# Side-chain swaps in an antibody against ribosomal protein S6

The starting design is an antibody Fv modelled against the strands and nearby loops of 30S ribosomal protein S6 from Phascolarctobacterium.

Starting design: VH: EVQLVESGGGLVKPGGSLRLSCAASGYNFSYYFMHWVRQAPGKGLEWIGYILPKLGLIHYNEKFKTRFTISVDKAKNSAYLQMNSLRAEDTAVYYCTRARLHRTPLDYWGQGTLVTVSS VL: DIQMTQSPSSLSASVGDRVTITCRASEDIENYLAWYQQKPGKVPKLLIYDASKLRTGVPSRFSGTGSGTDYTLTISSLQPEDVATYFCQQYISQPFTFGQGTKLEIK

Target: MRKEYEMVFIVKPIEKKQFEVAIQKIENIITDNGDDIKVTERWGKKHIAYQINGFNEGLFAFIIFQAEDKTVKNLEKMINHTDEIIQNMIIRKEMESSKQLYRLK

Folding the sequences together gives this model.
């Protein structure tokens, strides 16, 4: 039912106020569904190895949370409507990358 | 079957440079952290740094930050370690190894490639 | 930086013995702890992660326990193929760090 997820996302480097707003929006979606935030870390401004939307740096945040899959779907939907977030990655914590998971076809 | 194959090791003079390659297959390259770890002969393991290809996120062990550069070519599913200003103490087997997430272990390792820095 | 200290540095034991290797972190690592096995001439192999979870395919004689700063790898009945150097590693914070290793030999 609930699974552990890790999330990293990047906010435009000149949008410090929007960085905090984006973190709050993400945290609210998780907690509004009754899910749990385990860690929120503000990694701050970091260089990006290659440009994303014309930026070669961004404001990075890292969140560990436990949630139902629909919360992740809602997060992705909100991120798509949030111009300040230039990239993200949300991945379920799953240690076994079973060979069977990648053997289809 | 996840496979990681390092190449590019060899003998190099002190002060020289060398570029190591790690060819990855059997998984979605952009979505996993790729780490570089080294092991000096008869010694323990030392973490160099990582890259997450999808986000361009790089982090270095401070010890290596000024001399080593990690990069990727997503089209070739390959990671690289550029090593500059090499010293005798950089002599080691260099491994690429992957992690699913930031706070997960190193689940698959390449065979390693030996770098020898000697006059 | 979080220092990882293993004990003992080496040990010798007989087939069938219970073997215990310890790993101490310089600060709380919240069970973000892995154990790796490196057989002679081979690459490291993940055995145990999150302090106590056994990787698929690893024999059940291997187990991990611990919390906070103190962690233990146990081999319940030593086998000849367990000759290796064992490393612990923390992955709570960067730089990620390894213990110095424990070399295990058969008497």
């Amino acid at each position: 039912m609930r699974k552990e997820y890790e999330m990293v996302f990047i906010v435009k480097p000149i949008e410090k106020k929007q960085f905090e707003v984006a973190i709050q929006k993400i945290e609210n979606i998780i907690t509004d569904n009754g899910d749990d935030i385990k860690v929120t870390e503000r990694w701050g401004k970091k260089h990006i190895a290659y440009q994303i939307n014309g930026f070669n740096e961004g404001l990075f945040a890292f969140i560990i949370f436990q949630a139902e899959d629909k919360t992740v779907k809602n997060l992705e939907k909100m991120i798509n409507h949030t111009d300040e977030i230039i990239q993200n990655m949300i991945i379920r914590k799953e240690m076994e990358s079973s060979k069977q998971l990648y053997r289809l076809k | 079957e996840v496979q990681l194959v390092e190449s590019g090791g060899g003998l190099v003079k002190p002060g020289g440079s060398l570029r190591l390659s790690c060819a990855a297959s059997g998984y979605n390259f952009s979505y996993y952290f790729m780490h570089w770890v080294r092991q000096a002969p008869g010694k323990g393991l030392e973490w160099i740094g990582y890259i997450l290809p999808k986000l361009g996120l790089i982090h270095y062990n401070e010890k290596f930050k000024t001399r080593f550069t990690i990069s990727v070519d997503k089209a070739k599913n390959s990671a690289y370690l550029q090593m500059n200003s090499l010293r005798a103490e950089d002599t080691a087997v260099y491994y690429c190894t992957r992690a699913r997430l930031h706070r997960t272990p190193l689940d698959y390792w390449g065979q390693g490639t030996l770098v020898t820095v000697s006059s | 930086d979080i220092q990882m200290t293993q004990s003992p540095s080496s040990l010798s034991a007989s087939v069938g013995d219970r073997v215990t290797i310890t790993c101490r972190a310089s600060e709380d690592i919240e069970n973000y702890l892995a154990w790796y096995q490196q057989k002679p001439g081979k690459v490291p192999k993940l055995l145990i992660y999150d302090a106590s979870k056994l990787r698929t395919g690893v024999p059940s004689r291997f187990s991990g326990t611990g919390s906070g700063t103190d962690y233990t790898l146990t081999i319940s009945s030593l086998q000849p193929e367990d000759v290796a150097t064992y490393f612990c590693q923390q992955y709570i914070s960067q730089p990620f760090t390894f213990g110095q290793g424990t070399k295990l030999e058969i008497k």

Numbering runs sequentially along each chain. In CDR-H2, heavy L55 lies against target V8, I10, Q87, N88 and M89, and heavy L57 against target W43, K46 and F60. CDR-H3 hydrogen-bonds to target E6 through its backbone, while salt bridges join heavy R103 to target E41 and light D50 to target K93.

Each effect described rests on how a model scores the predicted interface, so structures and outcomes alike are computed, not measured. Every mutant is made from and compared with the working design, the best one so far.

## Heavy L to V at position 55

Q: What does shortening this CDR-H2 leucine to valine do?

A: Predicted affinity falls, so leucine stays. Valine keeps target Q87 and N88 but loses V8, I10 and M89. One carbon shorter, it probably cannot reach this hydrophobic patch on the strands.

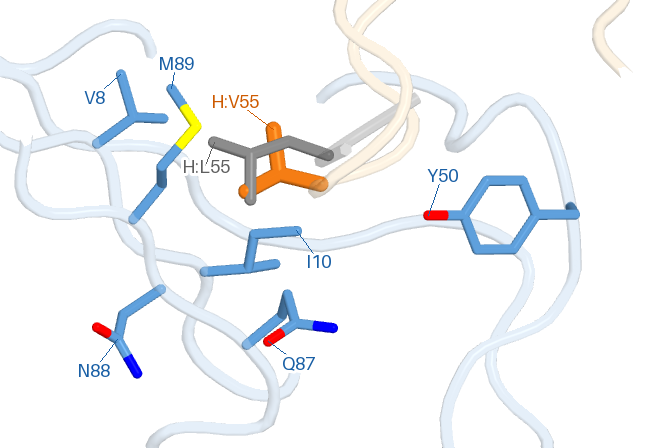
Heavy L (gray) to V (orange) at position 55, with target residues including V8, I10 and M89 in blue. The close-ups each come from a single predicted structure, whose polar contacts are dashed; the discussion ignores those that don't recur across predictions.

## Heavy L to N at position 55

Q: How does asparagine fare in the same place?

A: This mutant is expected to be a far weaker binder. It cannot be placed reliably on the target, so its contacts are unknown. A polar amide is plausibly a poor match for the nonpolar surface that leucine covers.

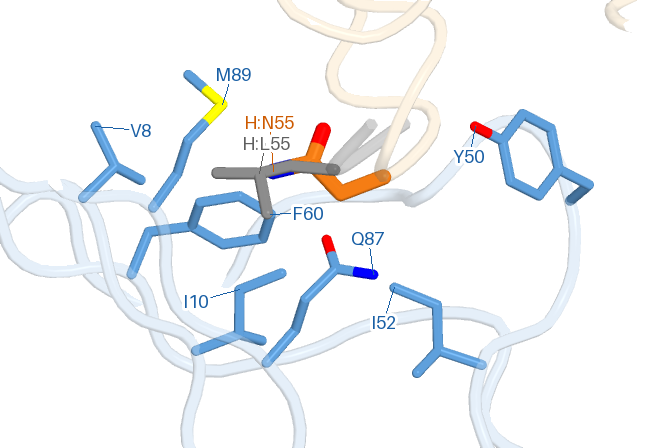
Heavy L to N at position 55, with target V8, I10, Q87 and M89.

## Heavy K to L at position 54

Q: What happens when the neighbouring CDR-H2 lysine becomes leucine?

A: Predicted affinity rises, and heavy L54 enters the working design. Both residues rest against target M89. Leucine may fit that methionine better, and it brings no charge to a nonpolar contact.

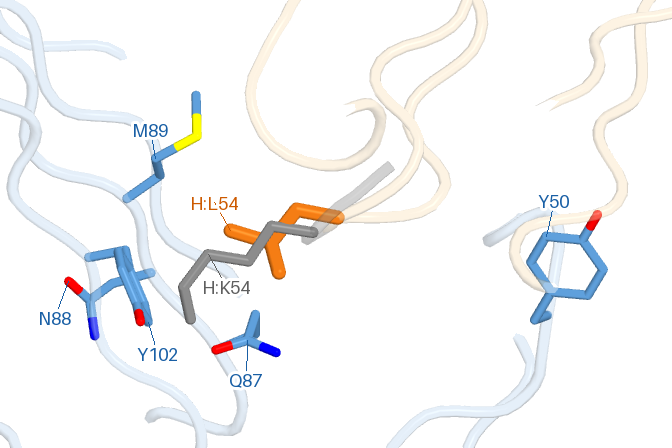
Heavy K to L at position 54, with target Y50 and M89.

## Heavy L to M at position 54

Q: How does methionine compare with the new leucine?

A: It is inferior by the score, although it keeps target M89 and adds target Y102. The more flexible chain may cost more to hold in place than the extra contact repays.

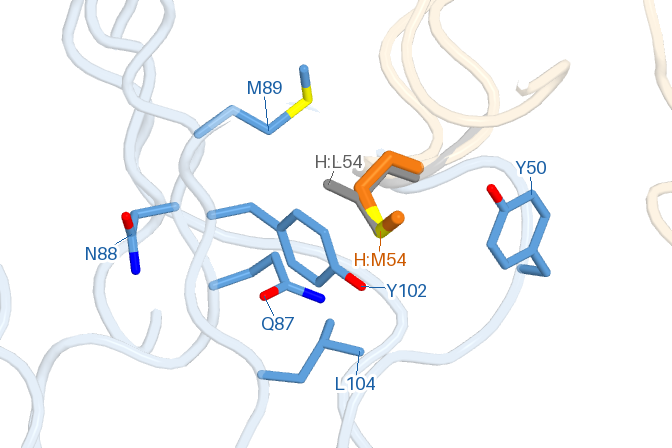
Heavy L to M at position 54, with target M89 and Y102.

## Heavy L to I at position 55

Q: What comes of exchanging heavy L55 for its isomer, isoleucine?

A: Predicted affinity falls sharply. Isoleucine retains target V8 and Q87 but gives up I10, N88 and M89. A new backbone hydrogen bond to target Y50 and added CDR-H3 contacts do not compensate. Like valine, isoleucine branches next to the backbone, a shape that seems to suit this site poorly.

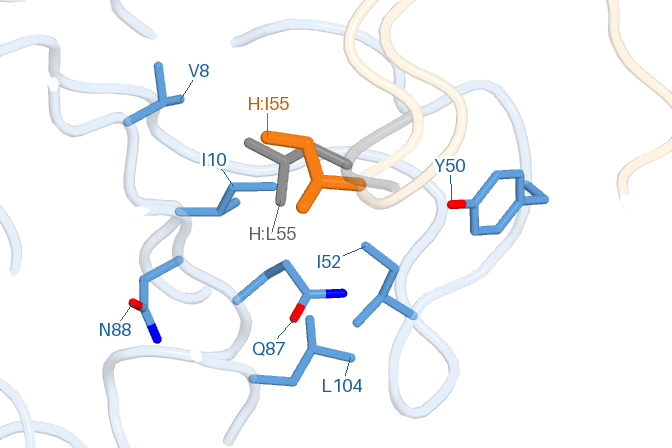
Heavy L to I at position 55, with target V8, I10, Y50 and Q87.

## Heavy L to V at position 57

Q: And if the CDR-H2 leucine at 57 becomes valine?

A: A much weaker binder is expected. Leucine spans target W43, K46 and F60, whereas the mutant yields no trustworthy arrangement to inspect. Valine may be too short to cover those aromatic rings.

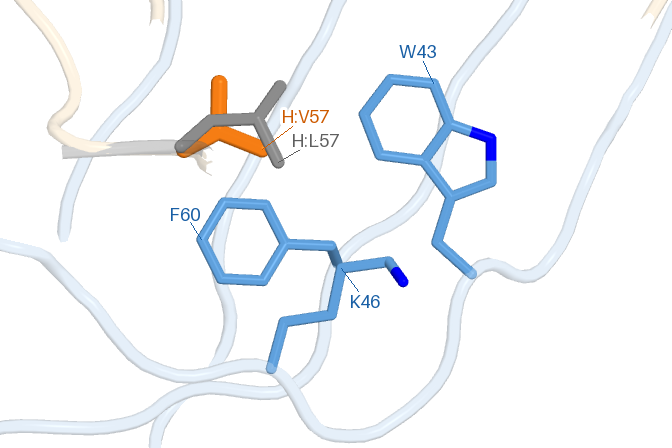
Heavy L to V at position 57, with target W43, K46 and F60.

## Heavy Y to F at position 31

Q: What is the effect of phenylalanine in place of this CDR-H1 tyrosine?

A: Predicted affinity is about unchanged, and tyrosine stays. In the working design it lies against target Y102, while phenylalanine only grazes target M89 and I91. Heavy R100 also gains a hydrogen bond to the backbone of target E94. The tyrosine hydroxyl appears dispensable.

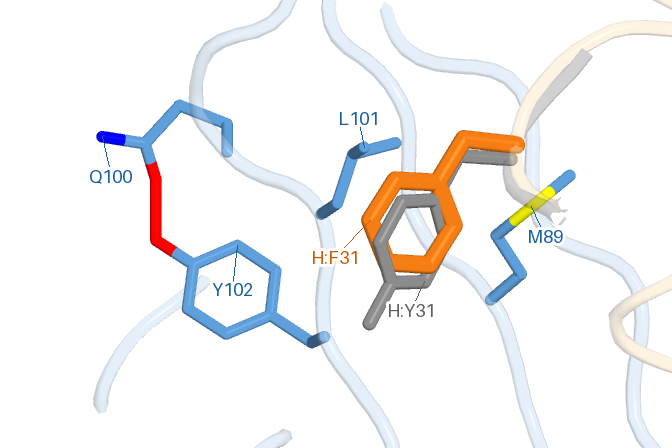
Heavy Y to F at position 31, with target M89 and Y102.

## Heavy H to W at position 102

Q: How does CDR-H3 respond when its histidine becomes tryptophan?

A: The mutant is far inferior by the score. Tryptophan keeps target W43 and F62 and reaches V8, but the backbone hydrogen bond to target E6 disappears. Heavy H59 also loses target W43 and K46, suggesting that the larger ring crowds the site.

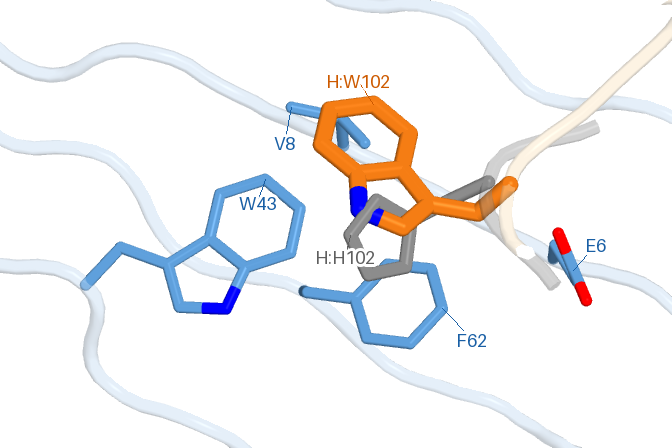
Heavy H to W at position 102, with target E6, V8, W43 and F62.

## Heavy H to V at position 102

Q: What if that histidine becomes valine?

A: The mutant is expected to be a stronger binder, and heavy V102 is carried forward. Valine preserves the backbone bond to target E6 and the contacts with W43 and F62. Heavy F33 now meets target M89, and the heavy I58 backbone bonds to target K46. A compact nonpolar residue may let the neighbouring loops settle closer.

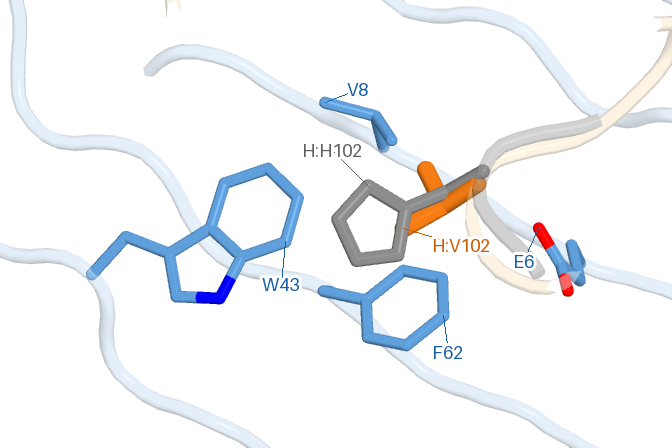
Heavy H to V at position 102, with target E6, W43 and F62.

## Heavy Y to K at position 50

Q: What follows from turning this CDR-H2 tyrosine into lysine?

A: Predicted affinity falls steeply. Tyrosine only brushes target W43, and lysine finds no lasting partner. However, the new heavy F33 and I58 contacts vanish, as does a hydrogen bond from heavy H59 to target K46. The ring may support the shape of the binder's own loops.

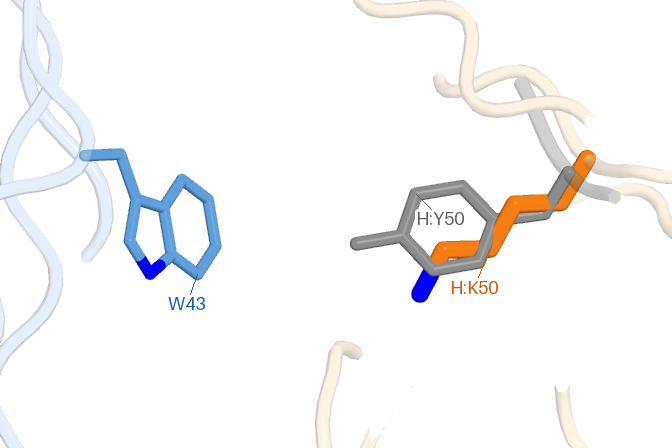
Heavy Y to K at position 50, with target W43.

## Heavy V to L at position 102

Q: How does leucine compare with valine in CDR-H3?

A: It is expected to make a far weaker binder. Its own contacts with target E6, W43 and F62 match valine's, but heavy F33, I58 and H59 lose contacts with target M89, K46 and W43, respectively. The extra length may hold those loops away.

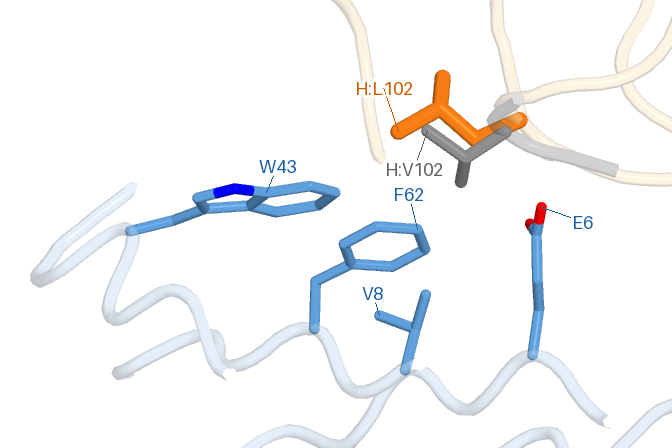
Heavy V to L at position 102, with target E6, W43 and F62.

## Heavy L to D at position 52

Q: What does aspartate do in place of this CDR-H2 leucine?

A: By the score, it is far inferior. Leucine rests on target M89, whereas aspartate only skims M89 and Y50. Other residues pick up M89, but heavy L57 and I58 lose target K46, and framework heavy K74 loses its hydrogen bond to target Y50. A carboxylate is probably costly beside this nonpolar surface.

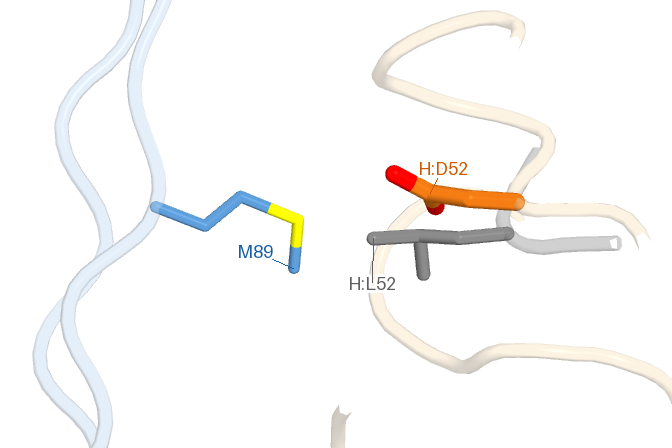
Heavy L to D at position 52, with target M89.

## Heavy R to E at position 103

Q: What happens when glutamate replaces this CDR-H3 arginine?

A: There is a large fall in predicted affinity. Arginine's salt bridge to target E41, backbone bond to E6 and contact with I64 all go. The binder shifts, and glutamate instead meets target S98 and Q100. Repulsion from the acidic target E6 and E41 is a likely contributor.

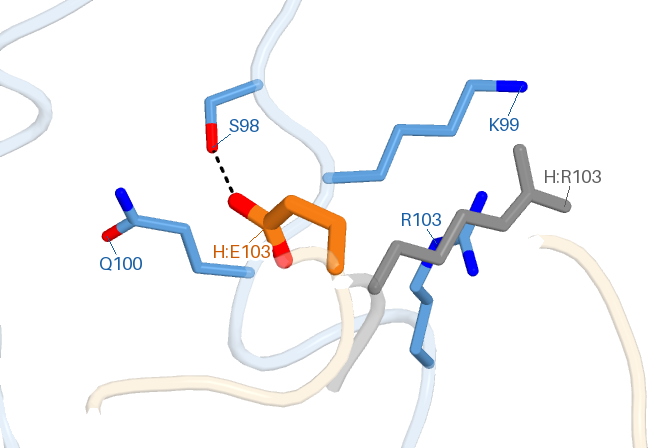
Heavy R to E at position 103, with the old binder laid onto the new pose beside target S98 and Q100.

## Heavy V to R at position 102

Q: How does arginine fare in place of heavy V102?

A: The mutant is expected to bind far more weakly. Arginine keeps target E6, W43 and F62 and adds a salt bridge to E41, yet heavy F33 loses target M89 and heavy I58 loses target K46. As with leucine, bulk seems to disturb the other loops.

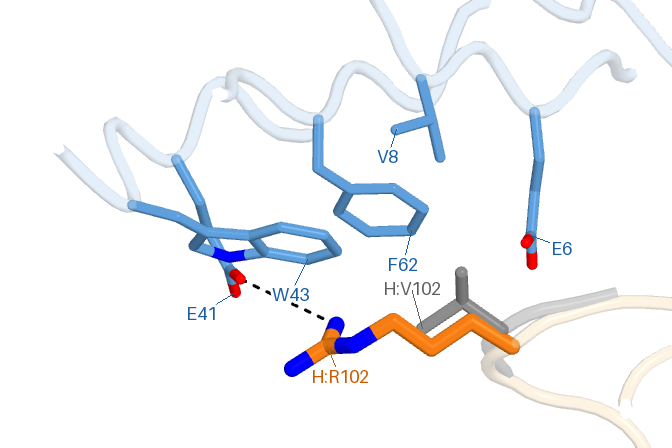
Heavy V to R at position 102, with target E6, E41, W43 and F62.

## Heavy T to H at position 104

Q: What comes of swapping this CDR-H3 threonine for histidine?

A: The mutant is superior by the score, and heavy H104 joins the working design. Both residues make only glancing contact with target M95, so the contacts do not explain the gain.

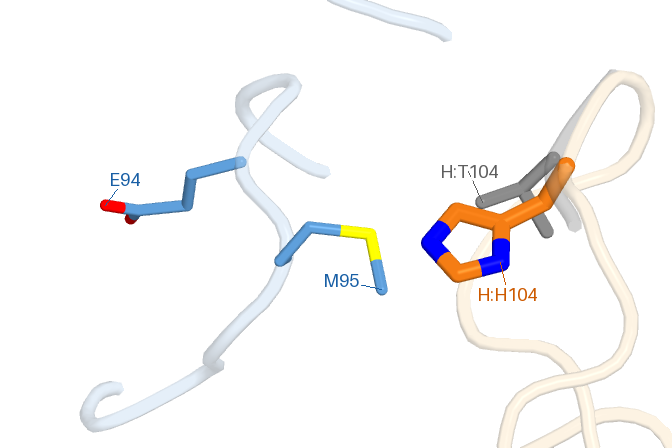
Heavy T to H at position 104, with target E94 and M95.

## Heavy L to T at position 54

Q: Back in CDR-H2, what if heavy L54 becomes threonine?

A: Predicted affinity holds about level, and leucine stays. Leucine contacts target M89 and bonds to target Y50 through its backbone, while threonine hardly reaches either. Heavy F33 and K74 also lose packing, but heavy L55 gains target M89 and light T56 bonds to target E96, which may balance the losses.

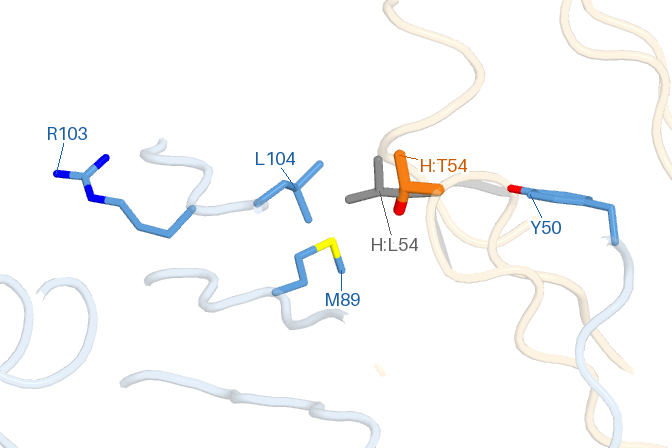
Heavy L to T at position 54, with target Y50 and M89.

## Heavy H to S at position 104

Q: How does serine compare with the new CDR-H3 histidine?

A: The two score about alike, so histidine is retained. Its faint touch on target M95 gives way to no consistent contact, suggesting that the ring itself is not required.

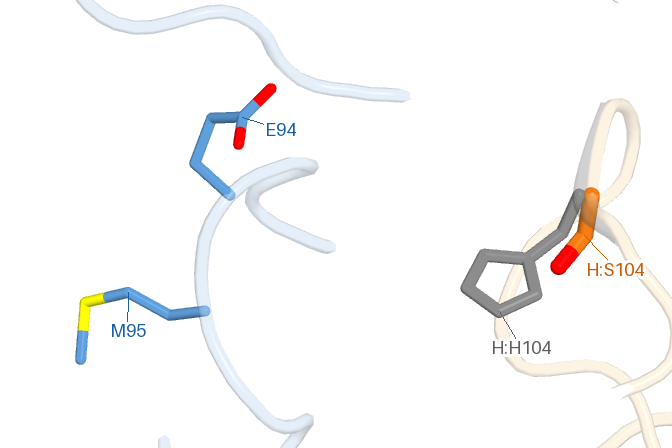
Heavy H to S at position 104, with target E94 and M95.

## Heavy R to I at position 103

Q: What does isoleucine do in place of heavy R103?

A: Predicted affinity falls a long way. Isoleucine bonds through its backbone to target E6 and K93 and lies against F62 instead of I64. The salt bridge to target E41 is gone, as is the one from light D50 to target K93. Nonpolar packing apparently cannot replace these charge pairs.

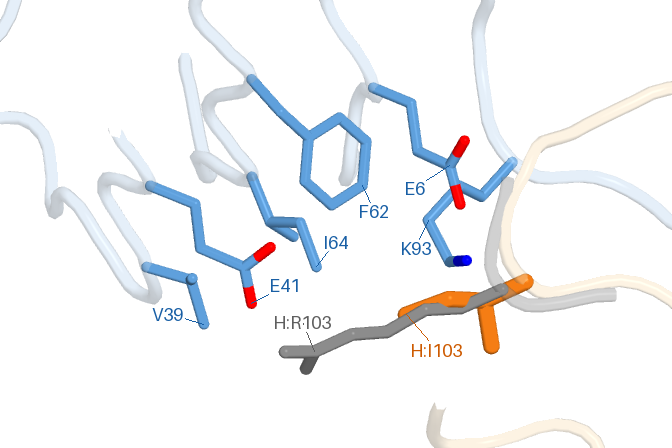
Heavy R to I at position 103, with target E6, E41, F62 and K93.

## The resulting design and what the target wants

The best design overall carries three heavy-chain swaps: K to L at position 54, H to V at position 102 and T to H at position 104. It is expected to be a far stronger binder than the start, and its interface is predicted with confidence.

Final design: VH: EVQLVESGGGLVKPGGSLRLSCAASGYNFSYYFMHWVRQAPGKGLEWIGYILPLLGLIHYNEKFKTRFTISVDKAKNSAYLQMNSLRAEDTAVYYCTRARLVRHPLDYWGQGTLVTVSS VL: DIQMTQSPSSLSASVGDRVTITCRASEDIENYLAWYQQKPGKVPKLLIYDASKLRTGVPSRFSGTGSGTDYTLTISSLQPEDVATYFCQQYISQPFTFGQGTKLEIK

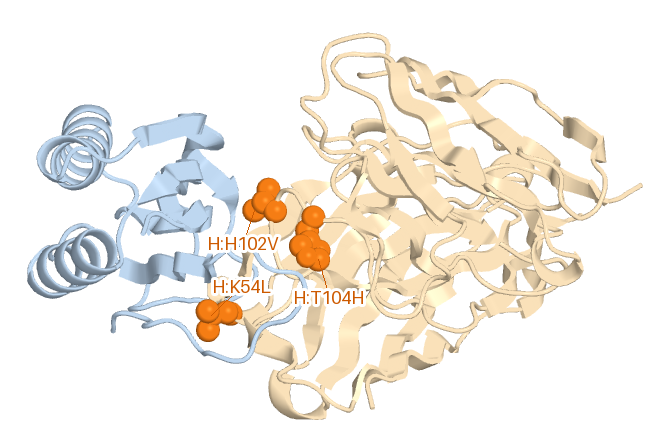
The final complex, with the target pale blue, the binder pale orange and side chains that differ from the start as orange spheres.

The predictions favor a binder that covers the target's nonpolar strand surface with CDR-H2 leucines: heavy L52 on target M89, heavy L55 on target V8, Q87 and N88, and heavy L57 on target W43, K46 and F60. Backbone hydrogen bonds tie this loop to target K46, A49 and Y50. At heavy 54, leucine is preferred to lysine or methionine, though threonine does about as well.

In CDR-H3, they favor a compact valine at heavy 102 against target W43 and F62, and arginine at heavy 103 paired with target E41, both with backbone bonds to target E6. Heavy L101 and light D50 hold target K93 alongside. Heavy 104 takes histidine or serine, and heavy 31 in CDR-H1 takes tyrosine or phenylalanine.

The predictions disfavor early branching at heavy 55 and 57, asparagine at heavy 55, aspartate at heavy 52, larger residues at heavy 102, even when they add contacts, and loss of the positive charge at heavy 103. They also favor keeping heavy Y50 over lysine, however little of the target it touches.